The binder covers a stretch of 4-hydroxybenzoyl-CoA thioesterase from Micrococcales that takes in a helix near the N-terminus, neighboring strands and the loops around them. This surface is rich in arginine, with aromatic and aliphatic side chains lying among the positive charges. The structures and outcomes described here are computed predictions that no experiment has verified.

The target sequence is: MRRFSRLAWLSTRAPKLPPLDIYDVCRSPRRVWIGDLDELRHMNNGAYLSNLDHARQELVVRTGLWRRMRDAGMYPVVGAQMIAYRRSLELGQRYVIESRFLGLDDRAAYLEQRFVVDGEVYARAYVQGRFLYDRGGTVPMDELARVSGMDPTTHPLPEWMHDWASRIRLPGTRTPAPSTWD

The starting design is a helical minibinder of 74 residues: MDFKEEVLELLEFYRSYPKEEIRKDPIGFIDKMGERLIEKFNLKSEEDIIDAENFGLQFFEYIEFLEEEFGIKF

Predicted starting complex, target first:
Amino acid sequence: MRRFSRLAWLSTRAPKLPPLDIYDVCRSPRRVWIGDLDELRHMNNGAYLSNLDHARQELVVRTGLWRRMRDAGMYPVVGAQMIAYRRSLELGQRYVIESRFLGLDDRAAYLEQRFVVDGEVYARAYVQGRFLYDRGGTVPMDELARVSGMDPTTHPLPEWMHDWASRIRLPGTRTPAPSTWD
Amino acid sequence: MDFKEEVLELLEFYRSYPKEEIRKDPIGFIDKMGERLIEKFNLKSEEDIIDAENFGLQFFEYIEFLEEEFGIKF
């Protein structure tokens, strides 16, 4: 049996919500559910990343970016992400993921996402998103800028994000990346 | 709202619902789960309504996963 499509559900729901511009904050209300828990009944670290993915799907659908990417034969993948945890989320707790695009560099789009309870940040993540064509190959960022409406001249990345991107970068798959330790 | 009562309501609703109809329109069924919470608990505020709709999705995703991957029946 085919799995349920979350993106299809989000696409049917998006017209019921206020539209978002590409740089707006998308708010994604969620609850800590059984599938999120670790042995201490808190949201496990991996579940934060899964819930962030849902919120990014909502962001791209509600900004209209998902439709524009699909019309152009593109899809997003995560290149890298980092998260800092401040307070644990517990079973049944209501929270909101706030998500927004920060900008582009020559290789990727970048997002900030926050887990928020009653206006207070419980965790914060930064995500590097890359874009690929359905037929293969990396989408050039000038093409992504055109499709998305993002503008690096009005929304330049902070210098620390350029530094982060440089430090975490791995070789492309066509270059050897042997696992060695010093 | 009582989280336990909401979980039990969705479970009872899922168990009683014709599975053929879920298969034909899973997105429509997810919307009905949200509507069920809204009606049962008399939710009025926009925030509570959106939350209930989202929880219908979260609940269904977990239940479907258990049924499809492990053959658990609810």

Each step mutates the parent, meaning the best design so far, and is judged against it.

Under D51E, predicted binding to the target is improved. Binder Asp51, in helix 4, already forms salt bridges with target Arg31 and Arg94. Glutamate keeps both and, being one methylene longer, also lies against target Pro29 and Arg30. Nearby, binder Glu6 takes over from Asp48 as a partner of target Arg94. The extra reach probably lets the same charge fit the surface more closely. D51E is carried forward.

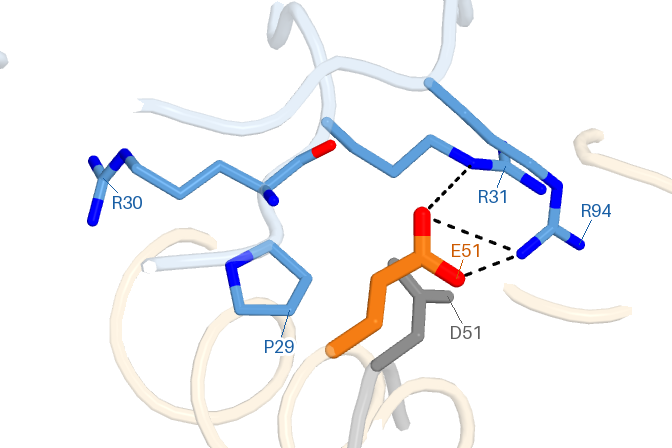
D51E is shown with the old side chain in gray, the new one in orange, and target Pro29, Arg30, Arg31 and Arg94 in blue. Here and below, any dashes link polar atoms that lie close in one sampled model; a bond that most other predictions lack is treated as absent in the text.

The F3T and N54V mutations together compromise predicted affinity. In helix 1, binder Phe3 touches target Arg31, Trp33, Leu91 and Gly92, whereas the smaller threonine offers only a hydrogen bond to Arg31. In helix 4, binder Asn54 hydrogen-bonds to target Arg13 and the backbone of Pro29. A valine side chain cannot do this, and it rests against target Arg30 instead. Either loss could explain the result, and the parent stays.

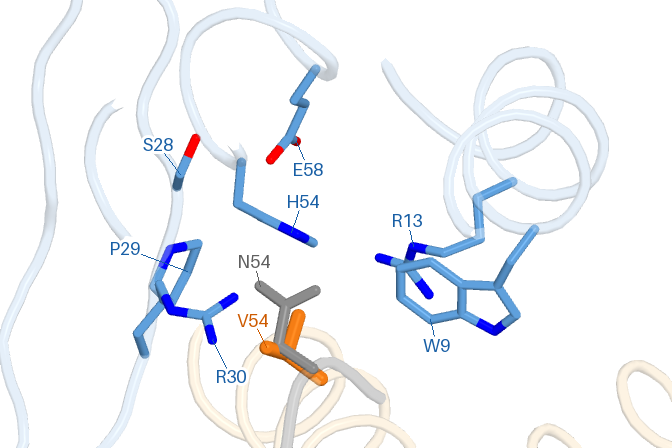
N54V is shown with target residues including Arg13, Pro29, Arg30 and Glu58.

The next step evaluates F55A, and the prediction for binding is unfavorable. Binder Phe55, in helix 4, lies against target Arg31 and Trp33, while alanine makes no lasting contact. An aromatic ring suits this spot because it can present a broad face to both arginine and tryptophan. Binder Gln58 picks up contact with target Trp33, but that and other shifts apparently cannot replace the ring. Phe55 is kept.

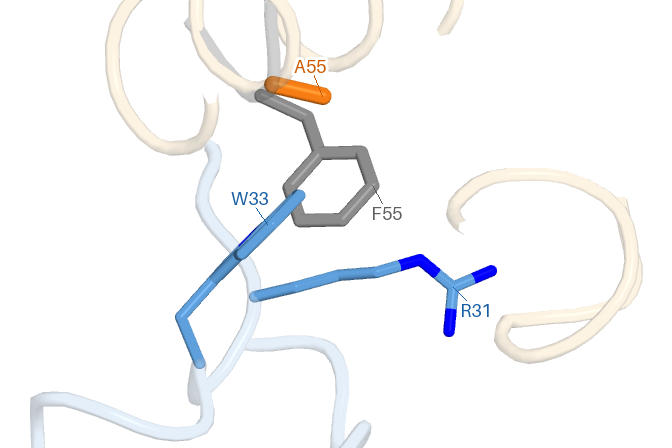
F55A is shown with target Arg31 and Trp33.

In the variant with D31N and E53W, modelled recognition of the target is better. Binder Asp31, in helix 3, hydrogen-bonds only to target Trp9. Asparagine, which can donate as well as accept, bonds to target Trp9, Thr12 and Arg13. In helix 4, binder Trp53 keeps the glutamate's packing against target Trp9 and Arg13 and extends it to Lys16 and Leu17. Position 53 loses its salt bridge to target Arg13, but binder Glu35 supplies one. Fuller coverage of the target helix is a likely explanation, though this step cannot divide the credit. Both mutations join the parent.

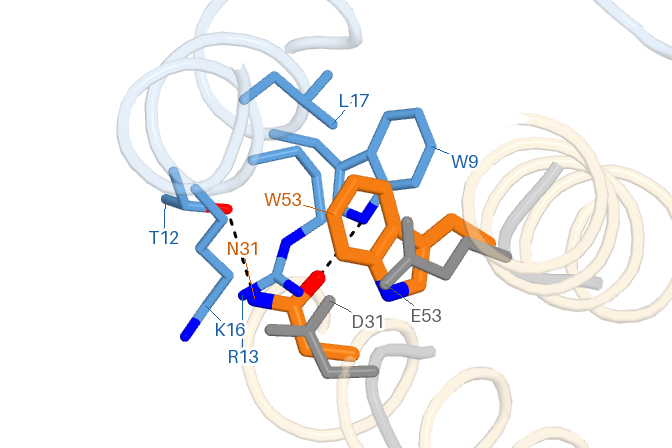
E53W and D31N are shown with target Trp9, Thr12, Arg13, Lys16 and Leu17.

According to the prediction, F65Y appears to boost binding. The mutation adds a hydroxyl to a ring in binder helix 4, yet neither side chain is in steady contact with the target. Binder Glu47, several turns away, gains contact with target Arg27, but the contacts offer no direct explanation. F65Y is carried forward.

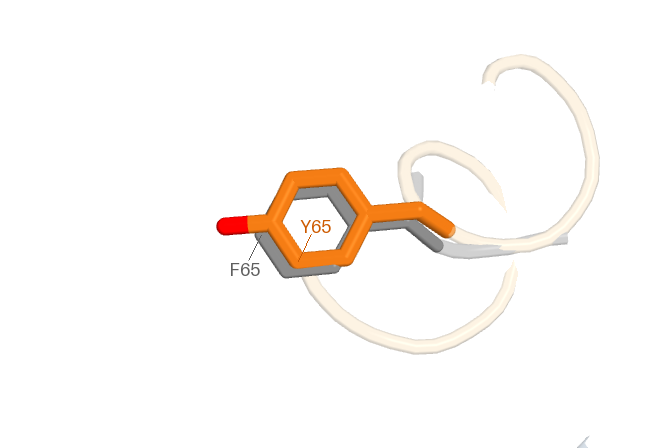
F65Y is shown, with no target residue close enough to be drawn.

With E6M and F70K, binding is predicted to improve. In the parent, Glu6 of helix 1 forms salt bridges with target Arg31 and Arg94, whereas methionine simply lies along Arg31. Binder position 70, in helix 4, stays off the target as either residue. Elsewhere, binder Glu47 pairs with target Arg94, binder Glu68 pairs with target Arg3, and binder Met1 gains a backbone hydrogen bond to target Arg31. These new interactions may outweigh the lost ones, but neither mutation is tested alone. Both are retained.

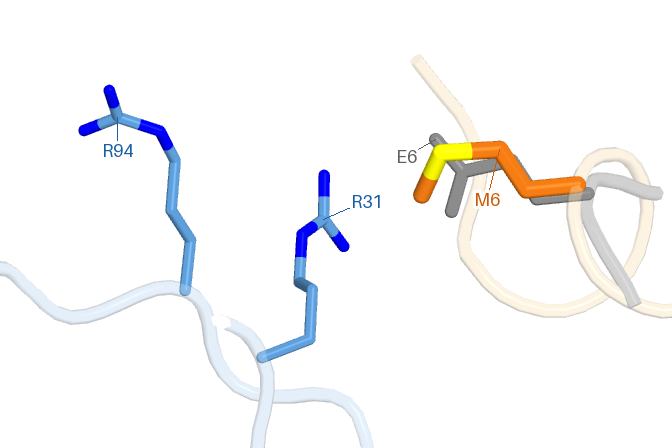
E6M is shown with target Arg31 and Arg94.

The E46M mutation leaves predicted affinity about where it is. Binder Glu46, in helix 4, touches target Leu17 and forms a salt bridge with Arg62. Methionine keeps the Leu17 contact and exchanges the bridge for contact with target Pro18, while binder Glu35 loses its bridge to target Arg13. The added nonpolar contact may roughly offset the losses. The parent is unchanged.

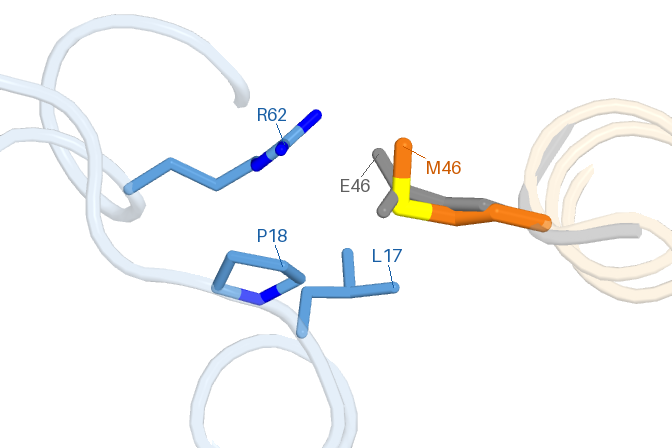
E46M is shown with target Leu17, Pro18 and Arg62.

W53Y and Q58E are evaluated together, and the predicted effect on binding is strongly unfavorable. Binder Tyr53 still meets target Trp9 and Arg13 but lacks tryptophan's contacts with Lys16 and Leu17, and binder Asn31 lets go of target Arg13. Binder Gln58, in helix 4, lies against target Arg30 and Trp33 and hydrogen-bonds to the backbone of Arg31. Glutamate loses that bond while gaining salt bridges with target Arg6 and Arg30.

New salt bridges therefore do not guarantee a better design, even on so basic a surface. The smaller ring, the lost backbone bond and the cost of stripping water from a carboxylate could all contribute. Neither mutation is kept.

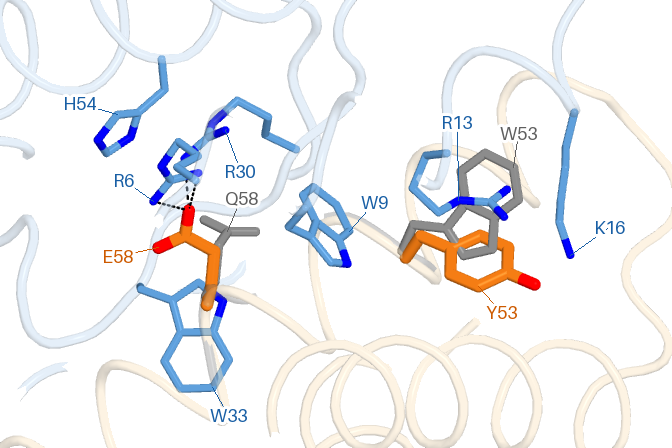
Q58E and W53Y are shown with target residues including Arg6, Trp9, Arg13, Lys16, Arg30 and Trp33.

In the variant with L57T and Q58F, computed recognition of the target is poorer. Binder Leu57, in helix 4, nestles against target Phe4, Arg6 and Trp9. Threonine still touches both rings and hydrogen-bonds to Arg6, but it has less nonpolar surface to offer. Binder Phe58 keeps contact with target Arg30 and Trp33 and gains a backbone hydrogen bond with Trp33, yet the bond to the Arg31 backbone is gone. Both replacements of Gln58 lose this bond, which suggests that it matters, although each comes with a second mutation. The parent stands.

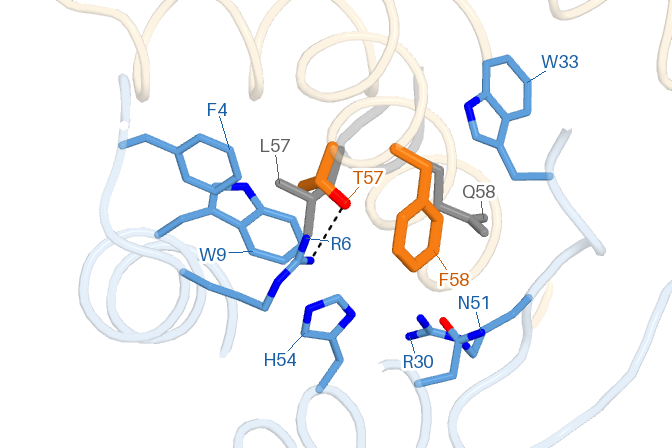
Q58F and L57T are shown with target residues including Phe4, Arg6, Trp9, Arg30 and Trp33.

In the model, P26I appears to be neutral for binding. Binder Pro26, in helix 3, touches target Phe4, and isoleucine reaches Arg3 as well. Its binder neighbor Ile27 loses contact with Phe4, however, so the packing seems to be redistributed with little net gain. Pro26 stays.

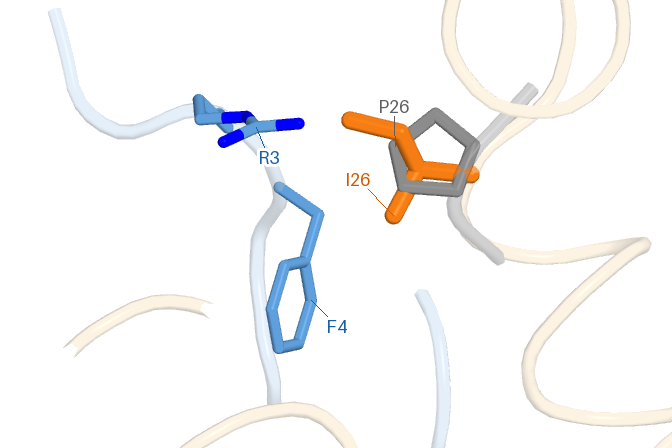
P26I is shown with target Arg3 and Phe4.

Under F55Y, predicted binding is severely impaired. Binder Phe55 rests on target Arg31 and Trp33. Tyrosine hydrogen-bonds to Arg31 and touches target Arg30, but it leaves Trp33, and binder Met6 loses its contact with Arg31. Accommodating the hydroxyl may draw the ring out of position. Alanine and tyrosine both give up Trp33 here and both fare worse, which points to the value of that aromatic contact. The parent keeps Phe55.

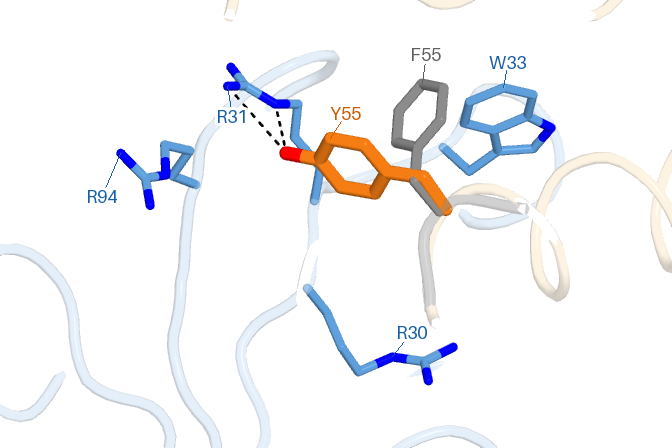
F55Y is shown with target Arg30, Arg31, Trp33 and Arg94.

The I50L and F59Y mutations are expected to leave affinity much the same. Both lie in binder helix 4 and preserve the old contacts, position 50 with target Leu17 and Pro29 and position 59 with target Trp33. Binder Gln58 exchanges its packing against Trp33 for a backbone hydrogen bond. Similar side chains seem to do similar jobs here, and the hydroxyl that is costly at position 55 looks tolerable at 59. Neither mutation is adopted.

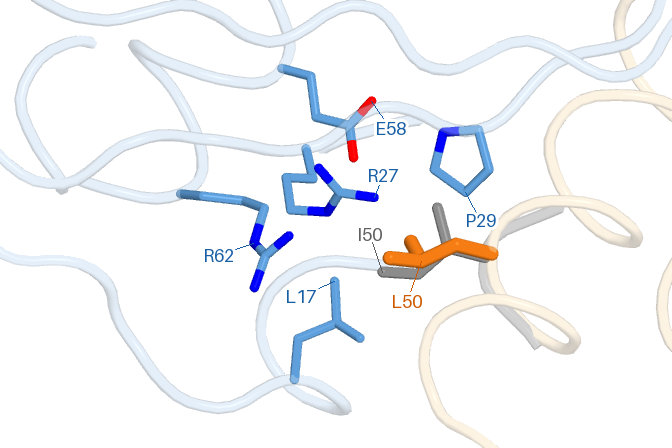
I50L is shown with target Leu17, Arg27, Pro29, Glu58 and Arg62.

When F59I is evaluated, the prediction for binding is neutral. Isoleucine touches target Trp33 as binder Phe59 does, although binder Gln58 loses contact with that ring and binder Glu64 loses a salt bridge to target Arg3. Position 59 apparently does not need an aromatic ring to do its work. The parent is retained.

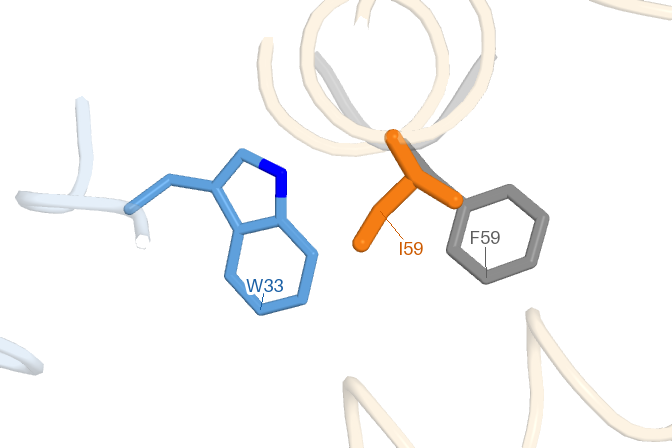
F59I is shown with target Trp33.

In the variant with N31D and W53E, predicted recognition of the target is poorer. This step restores the starting residues at both positions. Binder Asp31 keeps the hydrogen bond to target Trp9 but loses those to Thr12 and Arg13. Binder Glu53 regains its salt bridge to target Arg13 as binder Glu35 loses its own, and it no longer reaches target Lys16 or Leu17. The Asn31 and Trp53 pair thus seems to remain useful alongside the later mutations, and it stays.

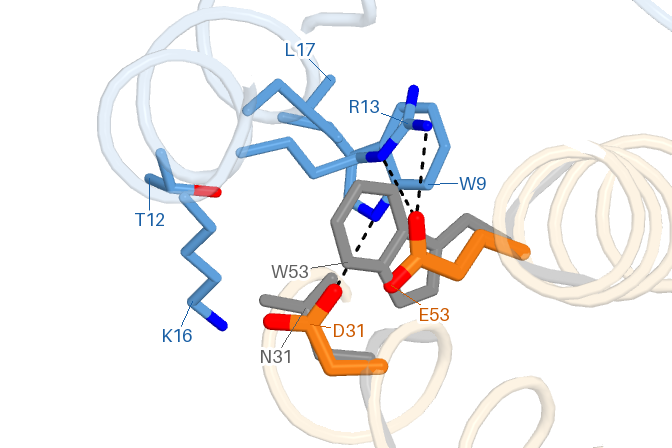
W53E and N31D are shown with target Trp9, Thr12, Arg13, Lys16 and Leu17.

By the prediction, W53E alone appears to compromise binding. Glutamate again trades contact with target Lys16 and Leu17 for a salt bridge with Arg13. Binder Asn31, though unchanged, loses its hydrogen bonds to target Thr12 and Arg13. This step isolates a contribution from Trp53, which probably both covers the target helix and helps position those bonds. It does not establish what Asn31 adds by itself. Trp53 is kept.

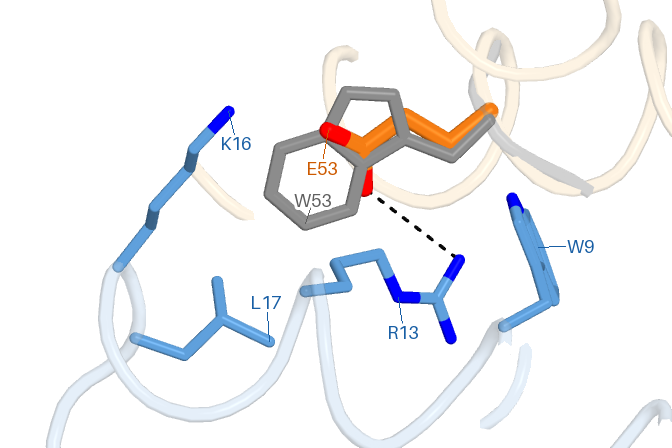
W53E is shown with target Trp9, Arg13, Lys16 and Leu17.

Under F60Y, modelled binding is preserved. At this position in binder helix 4, either ring rests against target Phe4, and no other contact changes. The hydroxyl seems neither to find a partner on the target nor to get in the way. The parent keeps Phe60.

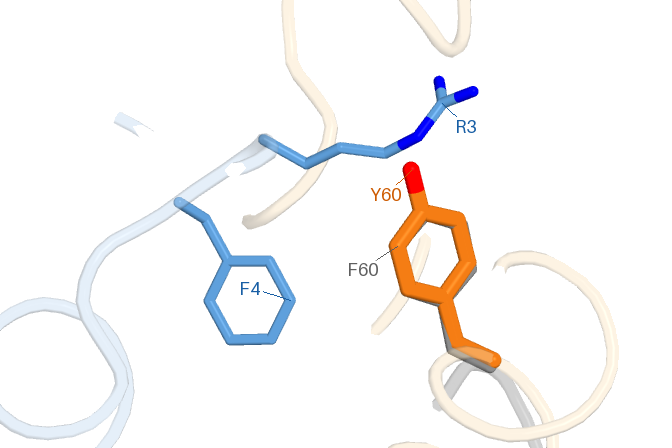
F60Y is shown with target Arg3 and Phe4.

The best design overall carries E6M, D31N, D51E, E53W, F65Y and F70K. It is predicted to bind far better than the starting design, and its interface is modelled with confidence.

Its sequence is: MDFKEMVLELLEFYRSYPKEEIRKDPIGFINKMGERLIEKFNLKSEEDIIEAWNFGLQFFEYIEYLEEEKGIKF

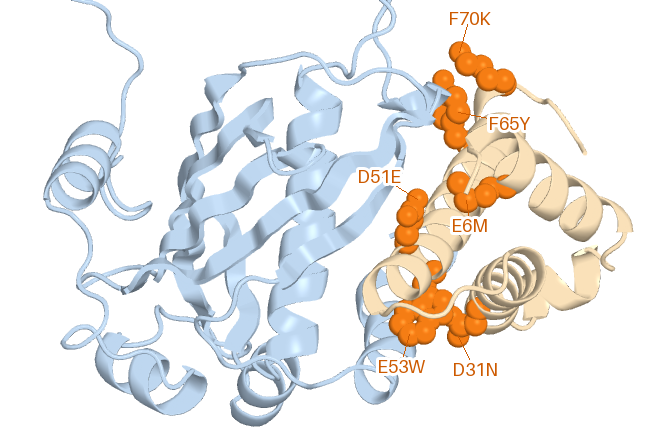
The whole final complex is shown with the target in pale blue, the binder in pale orange and the side chains that differ from the start as orange spheres.

The predictions favor a binder that covers the target's exposed aromatic rings and places acids beside the surrounding arginines, with helix 4 carrying most of the interface. The clearest preferences on the binder are tryptophan at 53, spanning target Trp9, Arg13, Lys16 and Leu17; phenylalanine at 55, against target Arg31 and Trp33; and glutamate at 51, pairing with target Arg31 and Arg94. Tyrosine at 65 is also favored, for no evident reason at the interface.

Paired mutations give less certain support to large nonpolar side chains at binder positions 3 and 57, to the hydrogen-bonding amides Asn31, Asn54 and Gln58, and to Met6 together with Lys70. Binder positions 26, 46, 50, 59 and 60 accept the nonpolar or aromatic replacements tried without clear gain. The predictions argue against removing the ring at 55 or adding a hydroxyl to it, against giving up the broad packing of Trp53 for a salt bridge and, more tentatively, against replacing the amides that bond to the target's backbone.